User: The target is an HTH hxlR-type domain-containing protein.

Target sequence: MSSPDAASPHDLLVVRPSKWTLVVIVQLRSGTMRFNELRRNMGGVPQKSLSQTLRELERDGFVTRRAYATIPPRVEYDLTEMGQQLLELADRFHDFALRNREAVETARRRFDAVGEGLE

Starting minibinder: PSEEEKVNDEFLDEVYAFIYDIDDKPVLDEEEYKKIEELKEKLEAFMKDPAVTEDQREQAQEGYNDLEEKVEKARSQ

In silico complex, binder last:
Amino acid sequence: MSSPDAASPHDLLVVRPSKWTLVVIVQLRSGTMRFNELRRNMGGVPQKSLSQTLRELERDGFVTRRAYATIPPRVEYDLTEMGQQLLELADRFHDFALRNREAVETARRRFDAVGEGLE
Amino acid sequence: PSEEEKVNDEFLDEVYAFIYDIDDKPVLDEEEYKKIEELKEKLEAFMKDPAVTEDQREQAQEGYNDLEEKVEKARSQ
């Protein structure tokens, strides 16, 4: 059997969802965005967190950064084709999260109450 | 957003684009130091402008702080 060696699960997860990674991907669904448009739409995400997330997404090939030599300079972000595939996963994760939000909150409350001895 | 808010965002975008460009550089050249000083002065005036929103002022403060941090790191090289 000439199957390649299985990579560790960490290696197979080329995108490890940070707090902001999938949110950026979802925001770029509508097309080209500038940094401040992204930040505003994301509810005031810390500037360094968004910068780092965009840099990682660009490095990994999910986002294209285009810098135009205009006055003032303009920088735009877009999804690549691979970024569009990640968007599909983000959409499914978001749907899962919405459908299960109440159940997750209930489970958390039960866990926290037991941990404090309130149950 | 208003047209004034959009113009303010364009300035902030210029600041973030510059910070992004220098973020990975361990050493800065003279032009980059001059640009940092220019942007810091503009950010100070920007933050004092009553037409700037609270969110825009917070972003300007963060950009200012990032520029200062970069200068400190570069000079310690």

Expert: All structures and effects discussed here come from computation, and none is measured experimentally.

User: What does E58R do in the binder's third helix?

Expert: The starting design has no reliable placement on the target, so its Glu58 has no assignable partners. Predicted binding is essentially unchanged. Reversing this charge leaves the placement uncertain, and the starting design remains the parent for the next substitution.

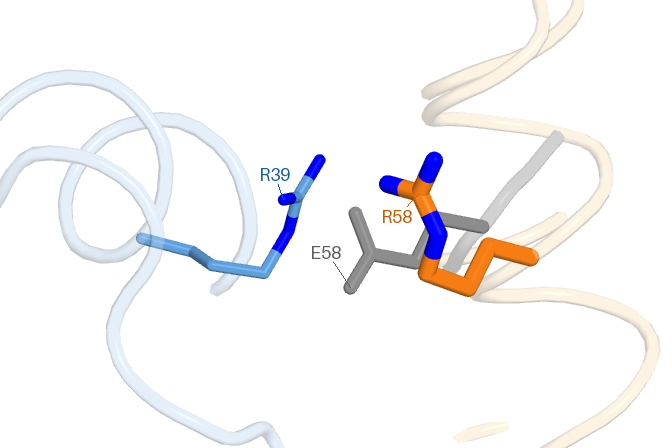
E58R near target Arg39, with the old side chain gray, the new one orange and target residues blue. The close-ups each come from a single predicted structure, whose polar contacts are dashed; only those that persist from model to model count as bonds in the text.

User: What about two aromatics in that helix, E58Y/E62W?

Expert: Neither glutamate has defined contacts in the parent. This design comes out behind in the prediction. It also lacks a dependable pose, so contacts cannot explain the result, and neither substitution can be singled out.

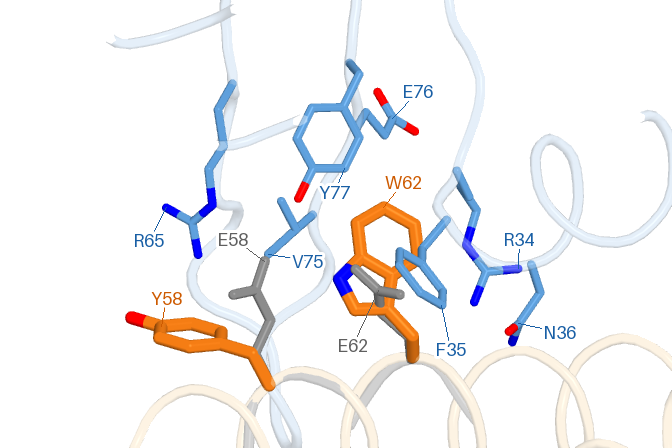
E58Y/E62W, with the old binder laid onto the new pose, near target residues including Phe35, Arg65 and Tyr77.

User: And Q59S, also in helix 3?

Expert: Binder Gln59 likewise has no identifiable partner. Predicted binding is improved, and this design becomes the parent. The complex now takes a defined pose, with Ser59 hydrogen bonding to target Gln47. A shorter polar side chain may let the helix approach closely enough to make that bond.

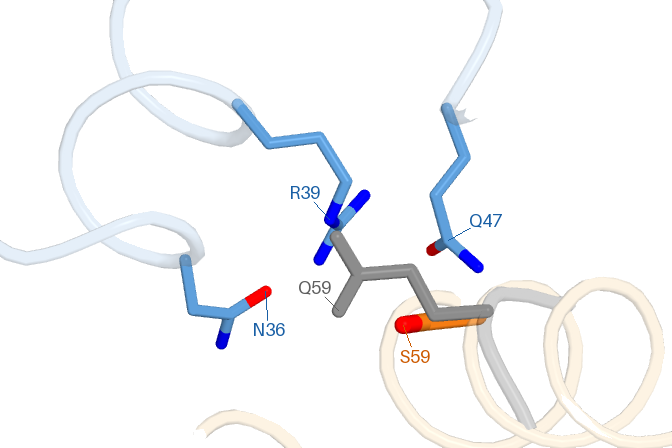
Q59S with target Asn36, Arg39 and Gln47.

User: How does E62L fare, one turn along?

Expert: In the new parent, Glu62 rests against target Gln47 and hydrogen bonds to its backbone. Computed binding goes down with leucine, and the pose becomes uncertain. Leucine offers a nonpolar surface, but its side chain cannot hydrogen bond, which may be the cost.

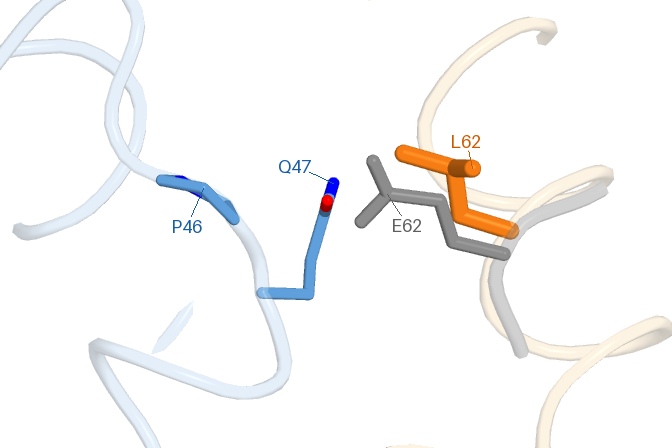
E62L beside target Pro46 and Gln47.

User: What happens with D21S in helix 1?

Expert: Binder Asp21 forms a salt bridge with target Arg65. The substitution is expected to reduce affinity. No reliable pose emerges, possibly because serine keeps the small size and polarity but gives up the charge that attracts arginine.

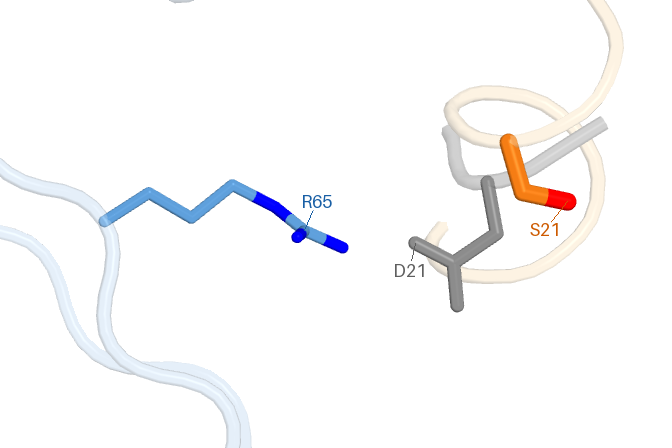
D21S beside target Arg65.

User: What about E14L/Y20V in the same helix?

Expert: Binder Glu14 lies against target Pro73. Binder Tyr20 packs against target Arg55 and Arg65, makes a backbone hydrogen bond to Arg55, and hydrogen bonds to the target's Glu58. The pair is predicted to be deleterious, and the placement is unresolved. Losing tyrosine's ring and hydroxyl is a plausible cause, though this design cannot separate the two substitutions.

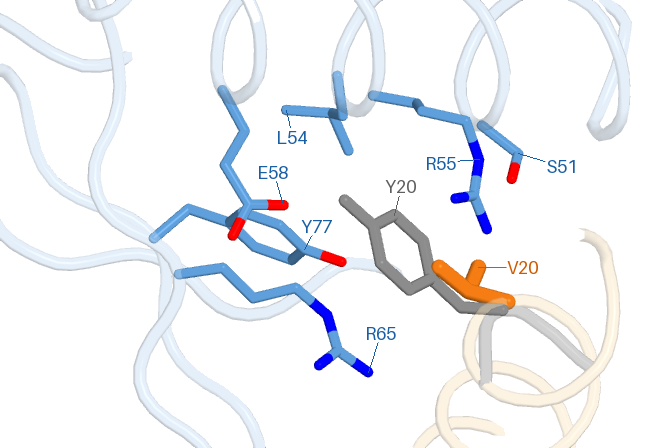
Y20V laid onto the parent's pose, near target Arg55, Glu58 and Arg65.

User: And Y20L alone?

Expert: This replaces the same tyrosine, which engages target Arg55, Glu58 and Arg65. Predicted binding is reduced, with no trustworthy pose to inspect. Hydrophobic bulk alone seems insufficient, since leucine has neither a flat ring to lay against arginines nor a hydroxyl to offer glutamate.

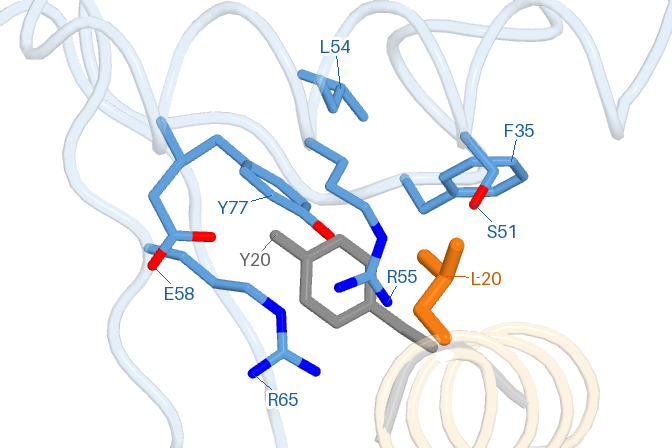
Y20L laid onto the parent's pose, among target residues including Phe35, Arg55, Glu58 and Arg65.

User: Back in helix 3, what does E62M do?

Expert: Binder Glu62 contacts target Gln47 through packing and a hydrogen bond to its backbone. Methionine comes out behind in the prediction, and its contacts cannot be assigned. It is long and flexible like glutamate, so together with the leucine result this suggests that the carboxylate matters.

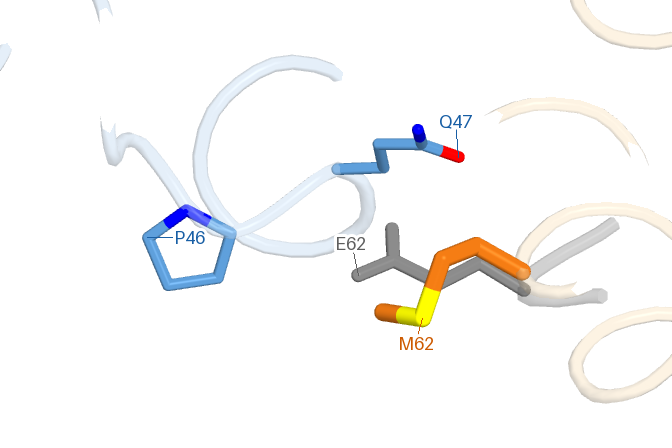
E62M beside target Pro46 and Gln47.

User: How about E5R/D21N in helix 1?

Expert: Binder Glu5 only grazes target Arg40, while binder Asp21 pairs with target Arg65. Computed binding goes down, and the binder has no settled position. Both substitutions make it less negative against an arginine-rich surface, which may weaken attraction, but their separate effects are unknown.

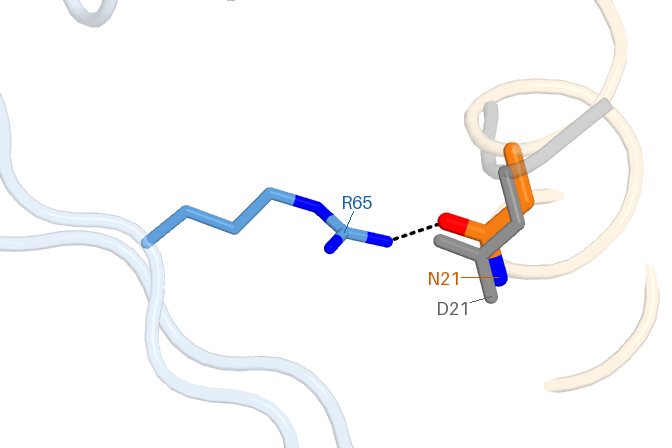
D21N beside target Arg65.

User: What does E14M/Y20K give?

Expert: Binder Glu14 touches target Pro73, and binder Tyr20 reaches target Arg55, Glu58 and Arg65. This pair is expected to reduce affinity greatly. There is no clear pose, but a lysine between two arginines could add repulsion to the loss of the ring. The methionine may also contribute.

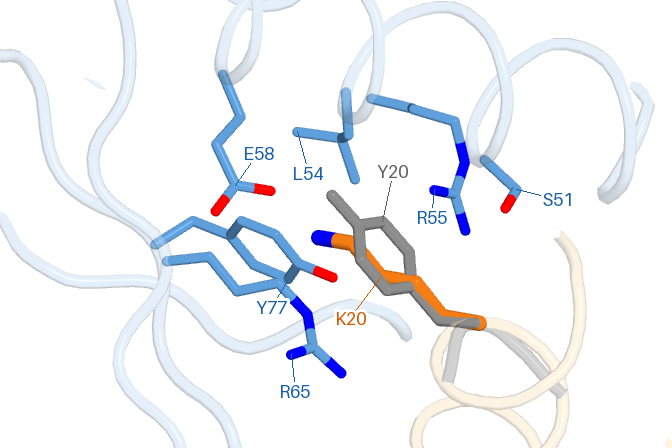
Y20K laid onto the parent's pose, near target Arg55, Glu58 and Arg65.

User: And E10K, earlier in helix 1?

Expert: Binder Glu10 makes only glancing contact with target Arg34 and Pro72. The substitution is predicted to be strongly deleterious, and the pose becomes undefined. Such light contacts do not explain so large an effect. Charge acts at a distance, however, so lysine may be repelled by Arg34 and its basic neighbors.

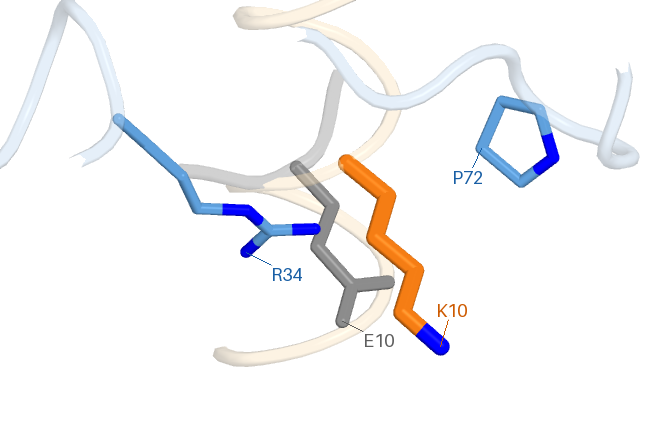
E10K with target Arg34 and Pro72.

User: What about D21Y?

Expert: Binder Asp21 is the salt-bridge partner of target Arg65. Predicted binding is reduced, leaving the placement in doubt. Tyrosine can stack on arginine, but like serine and asparagine it is uncharged, so this parent appears to prefer an acid here.

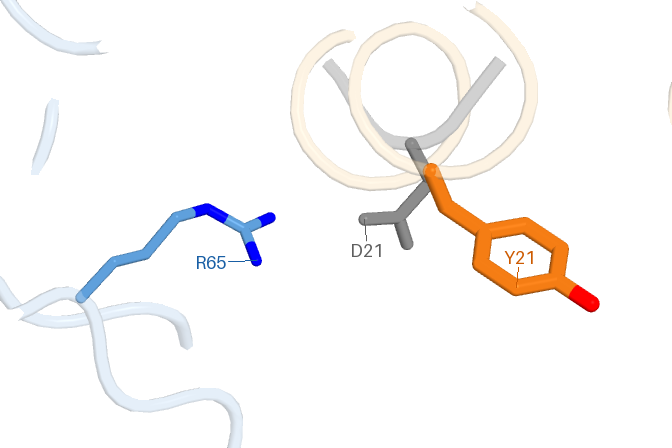
D21Y beside target Arg65.

User: How does D24T/K42R fare?

Expert: Asp24, in the binder loop after helix 1, forms a salt bridge with target Arg55, while Lys42 in binder helix 2 has no consistent target contact. The pair is expected to enhance affinity, and both substitutions join Q59S in the parent.

Thr24 only brushes target Arg55, and binder Arg42 finds no lasting partner. Packing is also lost between binder Glu14 and target Pro73, and between binder Ala17 and target Val75. These contacts do not explain the gain, and neither substitution can take the credit alone.

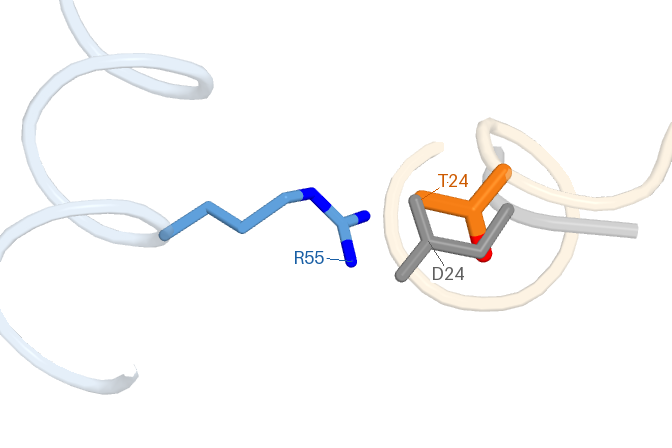
D24T beside target Arg55.

User: What does the neighboring D23N do?

Expert: Asp23, at the end of binder helix 1, makes a salt bridge with target Arg55 in this parent. Computed binding goes down. Asn23 has no persistent contact, although binder Glu10 gains a salt bridge with target Arg34 and binder Glu14 again meets target Pro73. Asparagine is close to aspartate in shape, so the missing charge probably outweighs those gains.

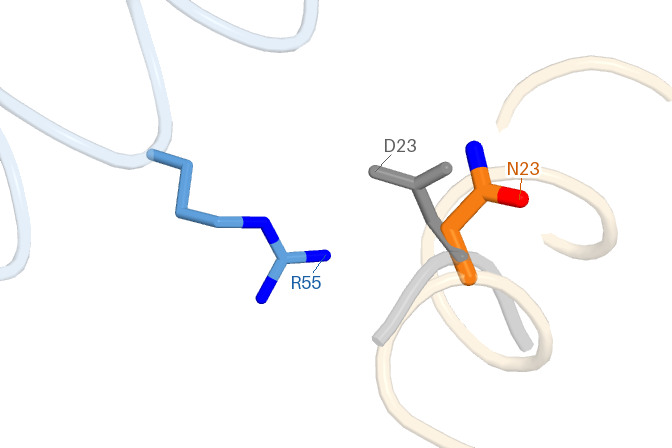
D23N beside target Arg55.

User: And Y16M, within helix 1?

Expert: Binder Tyr16 sits against target Phe35 and Gln47 and hydrogen bonds to the latter. The design comes out far ahead in the prediction and becomes the parent. Met16 keeps both packing partners without the hydrogen bond, and the salt bridge from binder Asp21 to target Arg65 also disappears. A flexible, nonpolar side chain may fit against Phe35 better than a rigid ring, though the contacts alone do not account for the size of the gain.

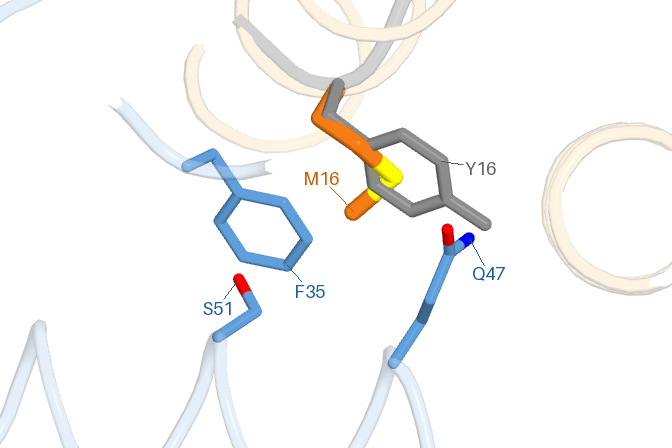
Y16M with target Phe35, Gln47 and Ser51.

User: What does Y20V do by itself in this parent?

Expert: Binder Tyr20 still lies against target Arg55 and Arg65, with hydrogen bonds to target Arg55 and Glu58. Predicted binding is sharply reduced. Val20 retains only the packing against Arg65, while binder Asp13 gains packing against target Asn36. Valine is probably too short to span this site, and it lacks the hydroxyl.

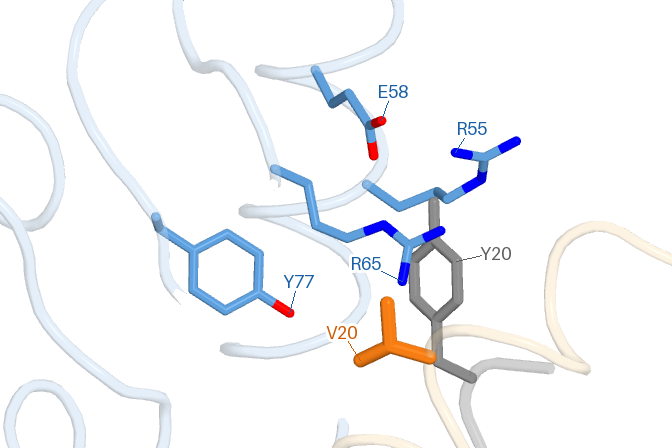
Y20V with target Arg55, Glu58, Arg65 and Tyr77.

User: Which design is best overall, and what does this target want from a binder?

Expert: The best carries Y16M/D24T/K42R/Q59S. Its predicted binding is greatly improved over the start, and its modelled interface is well defined.

Final sequence: PSEEEKVNDEFLDEVMAFIYDIDTKPVLDEEEYKKIEELKERLEAFMKDPAVTEDQRESAQEGYNDLEEKVEKARSQ

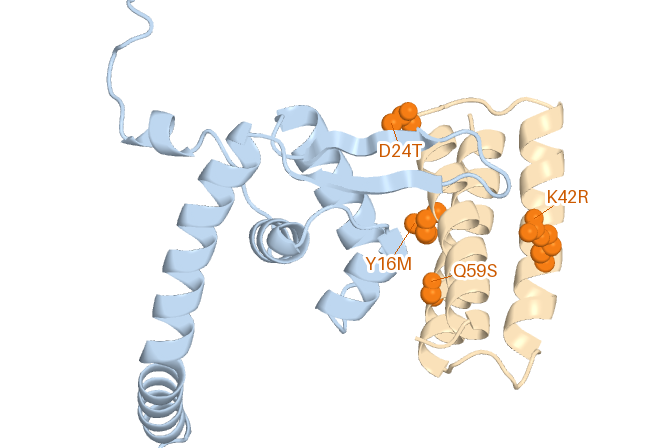
The final complex, with the target pale blue, the binder pale orange and side chains that differ from the start as orange spheres.

The predictions favor an interface built on binder helices 1 and 3. In helix 1, they prefer methionine to tyrosine at position 16, against target Phe35 and Gln47, and want tyrosine at 20, across target Arg55, Glu58 and Arg65. In helix 3, they favor a small polar serine at 59 and glutamate at 62, both hydrogen bonding to target Gln47.

Around these, binder acids meet the target's basic residues: Asp9 pairs with Arg40, Asp13 with Arg34, Asp55 with Arg39 and Arg40, and Glu69 with Lys48. Asp13 also hydrogen bonds to target Asn36, and binder Glu14 rests on target Pro72, though no design tests these positions in isolation.

The predictions argue against replacing binder Tyr20 with an aliphatic residue, making position 62 nonpolar, reversing the charge at 10, or neutralizing 21 or 23, at least in the parents tested. Still, not every polar contact needs preserving, since the favored design gives up salt bridges at 21 and 24 and a hydrogen bond at 16.